A helical surface that mixes exposed leucines with aspartate, glutamate and arginine sets a binder an awkward problem: it has to cover the greasy patches without stranding the charges between them. The surface here belonged to a Knr4/Smi1-like domain-containing protein from Streptomyces, and the binder was an antibody Fv.

Target: MDFADFVALIDETRRLHPWWLAGFEPMRATEEDLDHVRRELSISLPADYLRFMSEIGGGAFGFMDIFPARSDSPQRDDVVAVNSQSWCPANFYAFAPVGTGDLWGFSRDGDEAIDGVFFLDHEDGSLTSEGMGFLDFLAANALRPR

Starting Fv: VH: EVQLVQSGAEVKKPGASVKVSCKASGYISEAVTFYWVRQAPGQGLEWIGEIFLFLNERNFNEKFKSRATLTVDTSTSTAYLELSSLRSEDTAVYYCARGLGEYYWGQGTLVTVSS VL: DIQMTQSPSSLSASVGDRVTITCKASQNVYSYLAWFQQKPGKAPKGLIYSATNLQSGVPSRFSGSGSGTDFTLTISSLQPEDFATYYCQQSAYFPLTFGQGTKVEIK

All structures and binding changes below were predicted by computer, not measured. Numbering runs sequentially along each chain; binder residues are labelled VH or VL, and unlabelled residues are the target's. The parent means the best design so far.

Step 1 was VH S29H + VH F54N. VH Ser29 only grazed Asp5, while VH Phe54 lay against Leu9, Ala139, Leu143 and Arg144. Predicted affinity was far lower, and the Fv could not be placed reliably. Swapping a ring for a small amide on a largely nonpolar patch was the likelier cause.

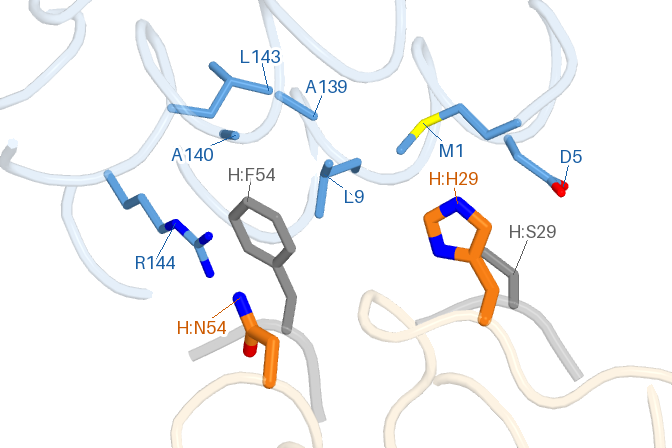
VH S29H + VH F54N on the parent's pose near Asp5, Leu9 and Leu143, with old side chains gray, new ones orange and target residues blue. Here and below, any dashes link polar atoms that lie close in one sampled model; the text goes by what most predictions agree on, which may be fewer bonds.

Step 2 tried VH G101K + VL Y32I. The glycine had brushed Ala8, and the tyrosine had rested on Arg15. The modelled interface deteriorated sharply, leaving no trustworthy pose. Aromatic rings pair well with arginine's flat guanidinium group, which isoleucine probably could not imitate, though the lysine may also have hurt.

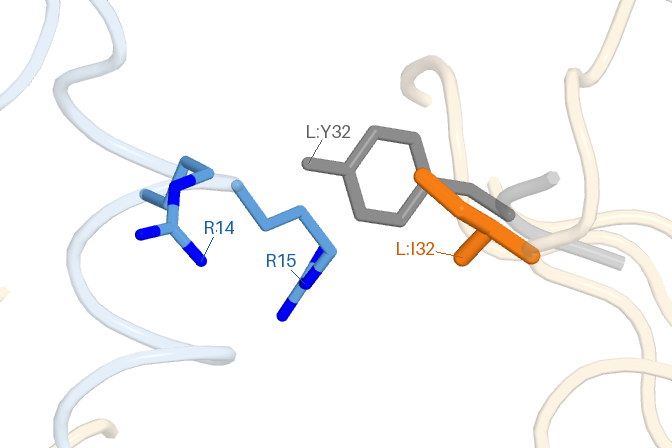
VL Y32I beside Arg14 and Arg15.

In step 3, VH F52Y + VL Y32L changed that same Arg15 partner and a phenylalanine that covered Leu9, Glu12 and Leu16. The result was much lower predicted affinity and an uncertain geometry. Either the lost VL ring or the added VH hydroxyl could have been responsible.

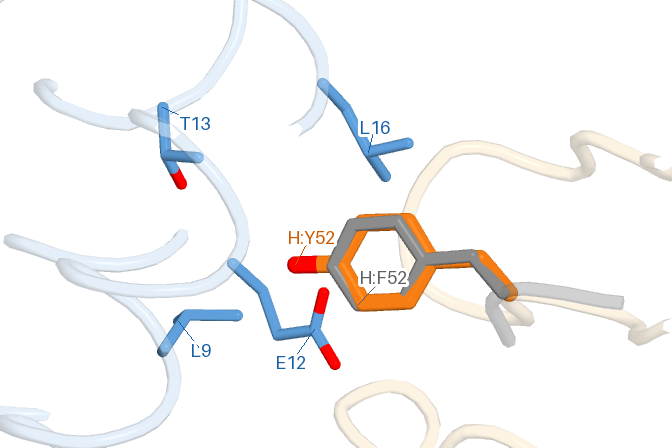
VH F52Y among Leu9, Glu12, Thr13 and Leu16.

Step 4, VH G101K + VL Y32D, revisited the glycine near Ala8 and the tyrosine on Arg15. The modelled interface deteriorated badly, with no dependable placement. Aspartate can form a salt bridge with arginine, but that possibility apparently did not offset the missing ring, the added lysine, or both.

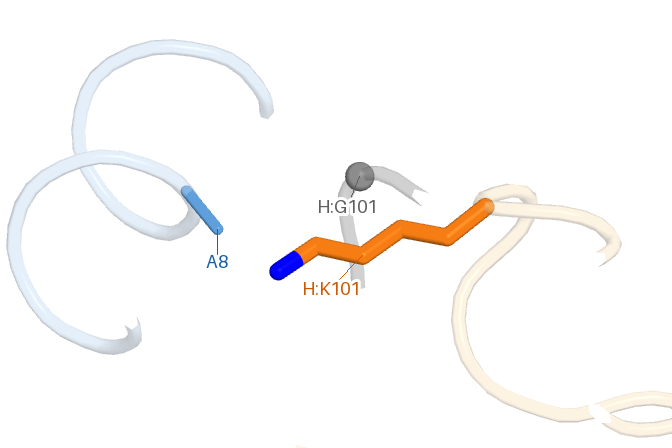
VH G101K near Ala8, overlaid on the parent's pose.

Step 5 combined VL Y32G + VL S91Y. Both original residues touched Arg15, and the serine also made a backbone hydrogen bond to it. Predicted affinity came out far lower, and no convincing complex emerged. Removing a ring at one position and adding one at the other plausibly disrupted the arginine's niche.

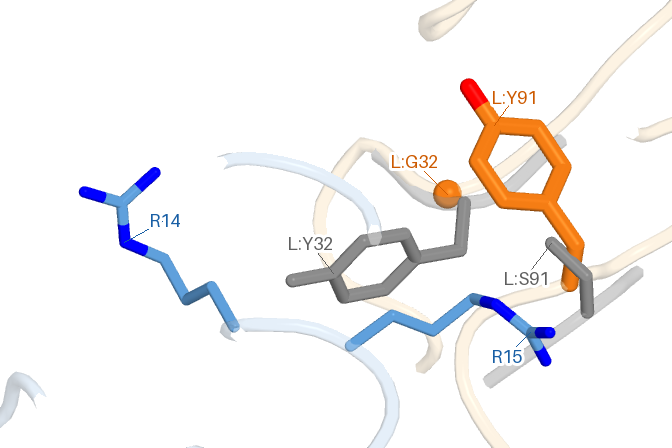
VL Y32G + VL S91Y on the parent's pose, with Arg14 and Arg15.

Step 6 made VH G99V + VH V-for-Leu at position 100, that is, VH L100V. VH Gly99 had no consistent target contact, whereas VH Leu100 leaned on Asp5 and Ala8. The modelled interface improved, and this variant became the parent. VH Val99 still made no steady contact and VH Val100 only skimmed Asp5 and Ala8, but VH Ser29 gained a hydrogen bond to Asp5. Perhaps the branched valines reshaped CDR-H3 enough to let that aspartate reach a polar partner.

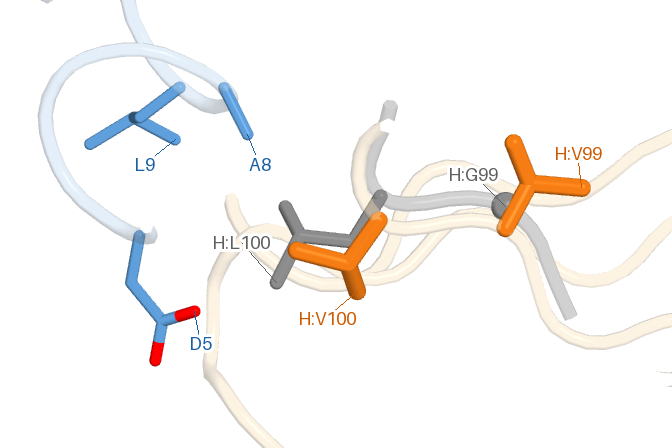
VH G99V + VH L100V near Asp5, Ala8 and Leu9.

Step 7, VH F54I + VL Y32W, replaced the ring on the Leu9/Leu143 patch and the ring on Arg15. Against the new parent, predicted affinity was far lower, with no reliable pose. Isoleucine is hydrophobic but may have lacked the reach and flat face the patch needed; the tryptophan could have added to the loss.

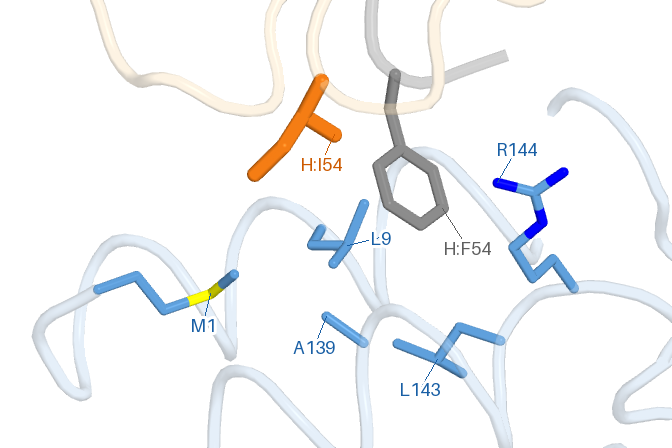
VH F54I with Leu9, Ala139, Leu143 and Arg144.

Step 8 paired VH F52Y + VL Y32W, enlarging the aromatics over Leu9, Glu12 and Leu16 and over Arg15. The modelled interface deteriorated, though less drastically. VH Tyr52 kept the old contacts and hydrogen-bonded to Thr13, VL Trp32 reached Asp11 as well as Arg15, and VH Phe54 gained a backbone hydrogen bond to Arg144. These extra contacts did not explain the decline. Since the tryptophan allowed a defined pose here, VH F54I was probably the larger problem in step 7.

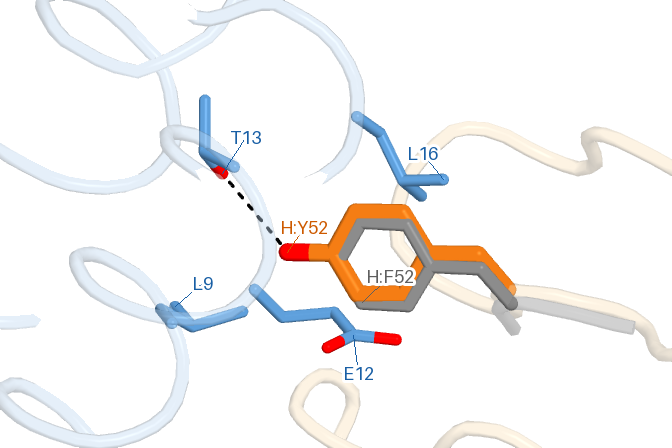
VH F52Y facing Leu9, Glu12, Thr13 and Leu16.

Step 9, VH E30S + VL Y30G, altered two residues without any persistent hold on the target. Predicted affinity was higher, so both mutations were carried forward. VH Ser30 lightly touched Met1 and Leu9, while VL Gly30 gained no steady contact. Removing a negative charge near an acidic helix may have helped, but the two mutations were not tested separately.

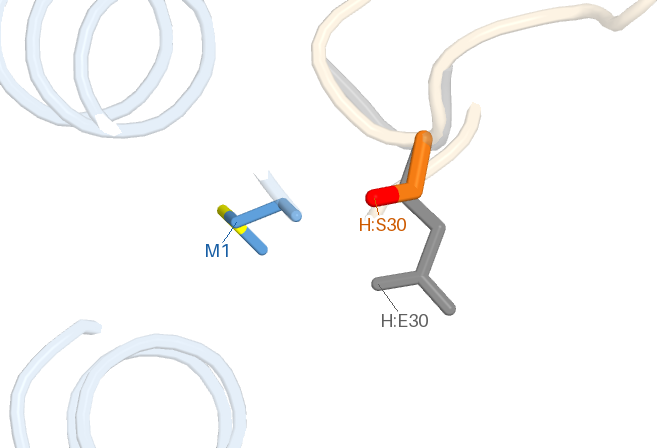
VH E30S beside Met1.

Step 10 was VH E50K + VH F54W. The glutamate formed a salt bridge with Arg15 while sitting close to the like-charged Glu12. The phenylalanine covered its usual patch and, in this parent, made a backbone hydrogen bond to Arg144. The modelled interface deteriorated severely, and the binding mode became uncertain. Lysine might have suited Glu12, but it would sacrifice the bridge and repel Arg15, and tryptophan may have been too bulky.

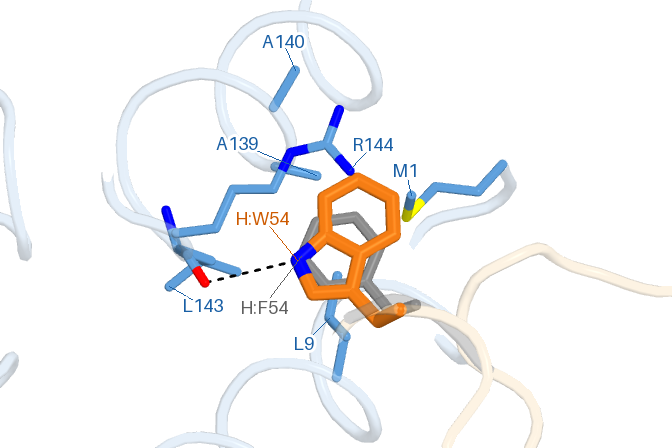
VH F54W amid Leu9, Ala139, Leu143 and Arg144.

In step 11, VH F34I + VH F54L changed one phenylalanine with no regular target contact and the one on the Leu9/Leu143 patch. Much lower predicted affinity followed, without a credible pose. This again suggested a preference for VH Phe54, although losing VH Phe34 could have disturbed the antibody's own packing.

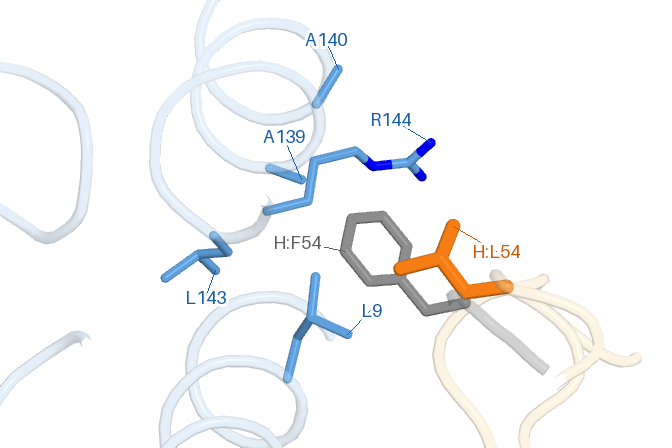
VH F54L on the parent's pose near Leu9, Ala139, Leu143 and Arg144.

Step 12 introduced VL S91Y + VL F94D. The serine had its backbone hydrogen bond to Arg15, and the phenylalanine covered Leu16. The modelled interface deteriorated greatly. Both new residues merely grazed Arg15, with the hydrogen bond and the Leu16 contact gone. A carboxylate was presumably a poor neighbour for leucine, and the tyrosine may have crowded CDR-L3.

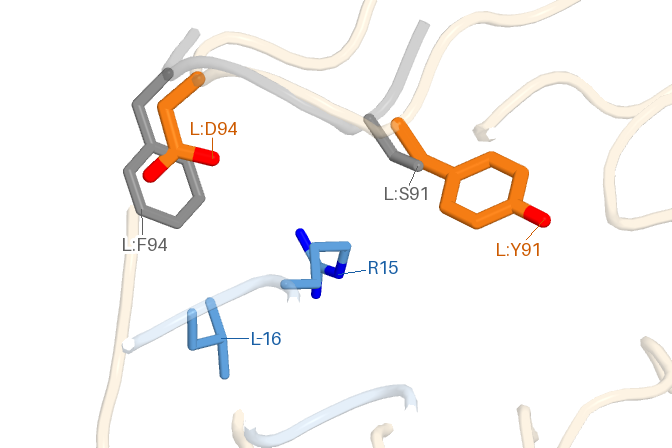
VL S91Y + VL F94D next to Arg15 and Leu16.

Step 13 tested VH G101L + VL L33F. The glycine just reached Ala8, and VL Leu33 had no lasting target contact. Predicted affinity was higher, making this the parent. VH Leu101 lay against Ala8 and Asp11, while VL Phe33 stayed out of steady contact. The leucine probably filled unused space along the helix, though an indirect contribution from VL Phe33 remained possible.

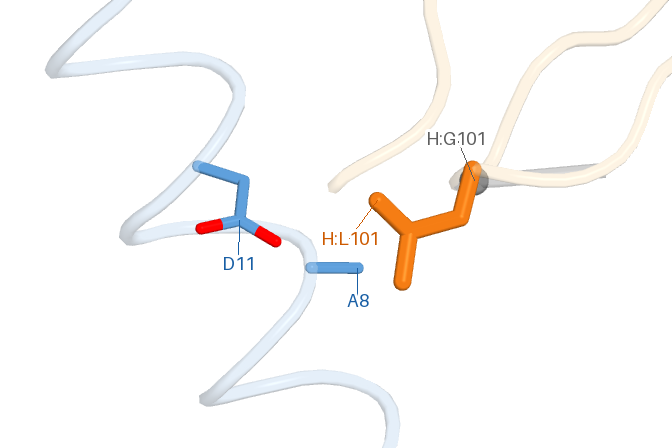
VH G101L alongside Ala8 and Asp11.

Step 14, VH L55R + VH V100Y, replaced a leucine resting on Trp20 and a valine skimming Asp5 and Ala8. The modelled interface deteriorated steeply, leaving no pose worth interpreting. A charge in place of a nonpolar contact, or a large ring crowding the helix, could have accounted for it.

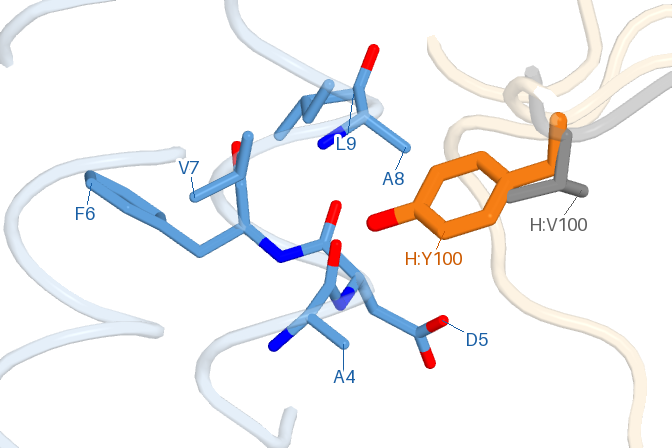
VH V100Y overlaid on the parent's pose near Asp5, Ala8 and Leu9.

Step 15 was VH S29V + VL F94E, at the serine hydrogen-bonded to Asp5 and the ring on Leu16. Predicted affinity was far lower and the placement unresolved. Both swaps looked chemically mismatched: valine has no hydroxyl to offer aspartate, and glutamate would put a charge against leucine.

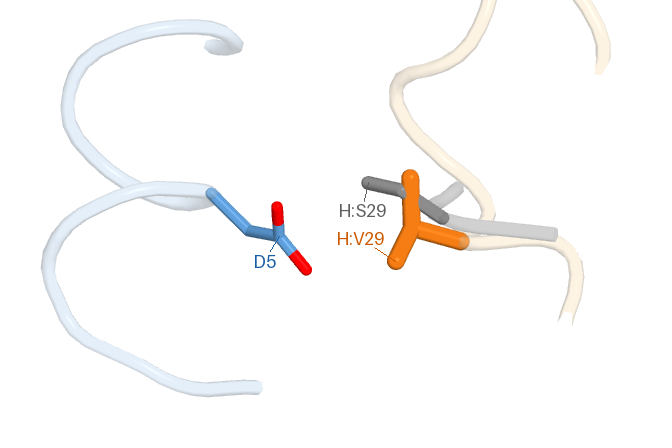
VH S29V near Asp5 on the parent's pose.

Step 16 made VH L55I + VH E57D. The leucine touched Trp20, and the glutamate lay against His17 and hydrogen-bonded to it. The modelled interface deteriorated heavily, with no well-defined complex. Both swaps preserved chemical character, so altered branching or shorter reach was the likely trouble.

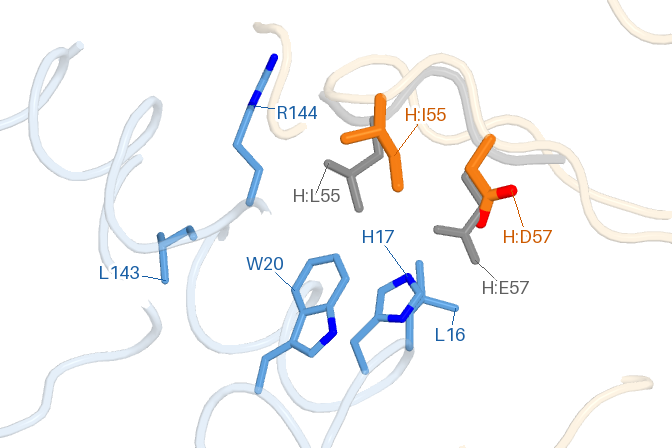
VH L55I + VH E57D on the parent's pose near His17 and Trp20.

The best design was therefore the step 13 variant, carrying VH E30S + G99V + L100V + G101L and VL Y30G + L33F. Its predicted affinity was far higher than the starting Fv's, and its interface was modelled with confidence.

Final Fv: VH: EVQLVQSGAEVKKPGASVKVSCKASGYISSAVTFYWVRQAPGQGLEWIGEIFLFLNERNFNEKFKSRATLTVDTSTSTAYLELSSLRSEDTAVYYCARVVLEYYWGQGTLVTVSS VL: DIQMTQSPSSLSASVGDRVTITCKASQNVGSYFAWFQQKPGKAPKGLIYSATNLQSGVPSRFSGSGSGTDFTLTISSLQPEDFATYYCQQSAYFPLTFGQGTKVEIK

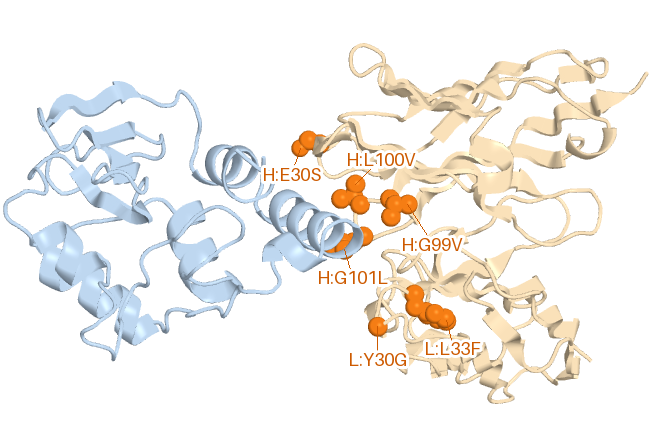
The final complex, with the target pale blue, the Fv pale orange and the mutated side chains as orange spheres.

Overall, the predictions favored keeping phenylalanines at VH 52, VH 54 and VL 94 over Leu9, Leu16 and Leu143, with VH Leu55 on Trp20. They favored surrounding Arg15 with an acid at VH 50, a tyrosine at VL 32 and a small serine at VL 91. Hydrogen bonds from VH Ser29 to Asp5, VH Thr33 to Glu12 and VH Glu57 to His17 completed the polar pattern.

The predicted gains came around that core, always in pairs: valines at VH 99 and 100, small residues at position 30 of both chains, and VH Leu101 with VL Phe33. The things to avoid, as far as paired mutations could show, were resizing the contact aromatics, putting charges on nonpolar contacts, and assuming that a conservative swap or an extra hydrogen bond would be harmless.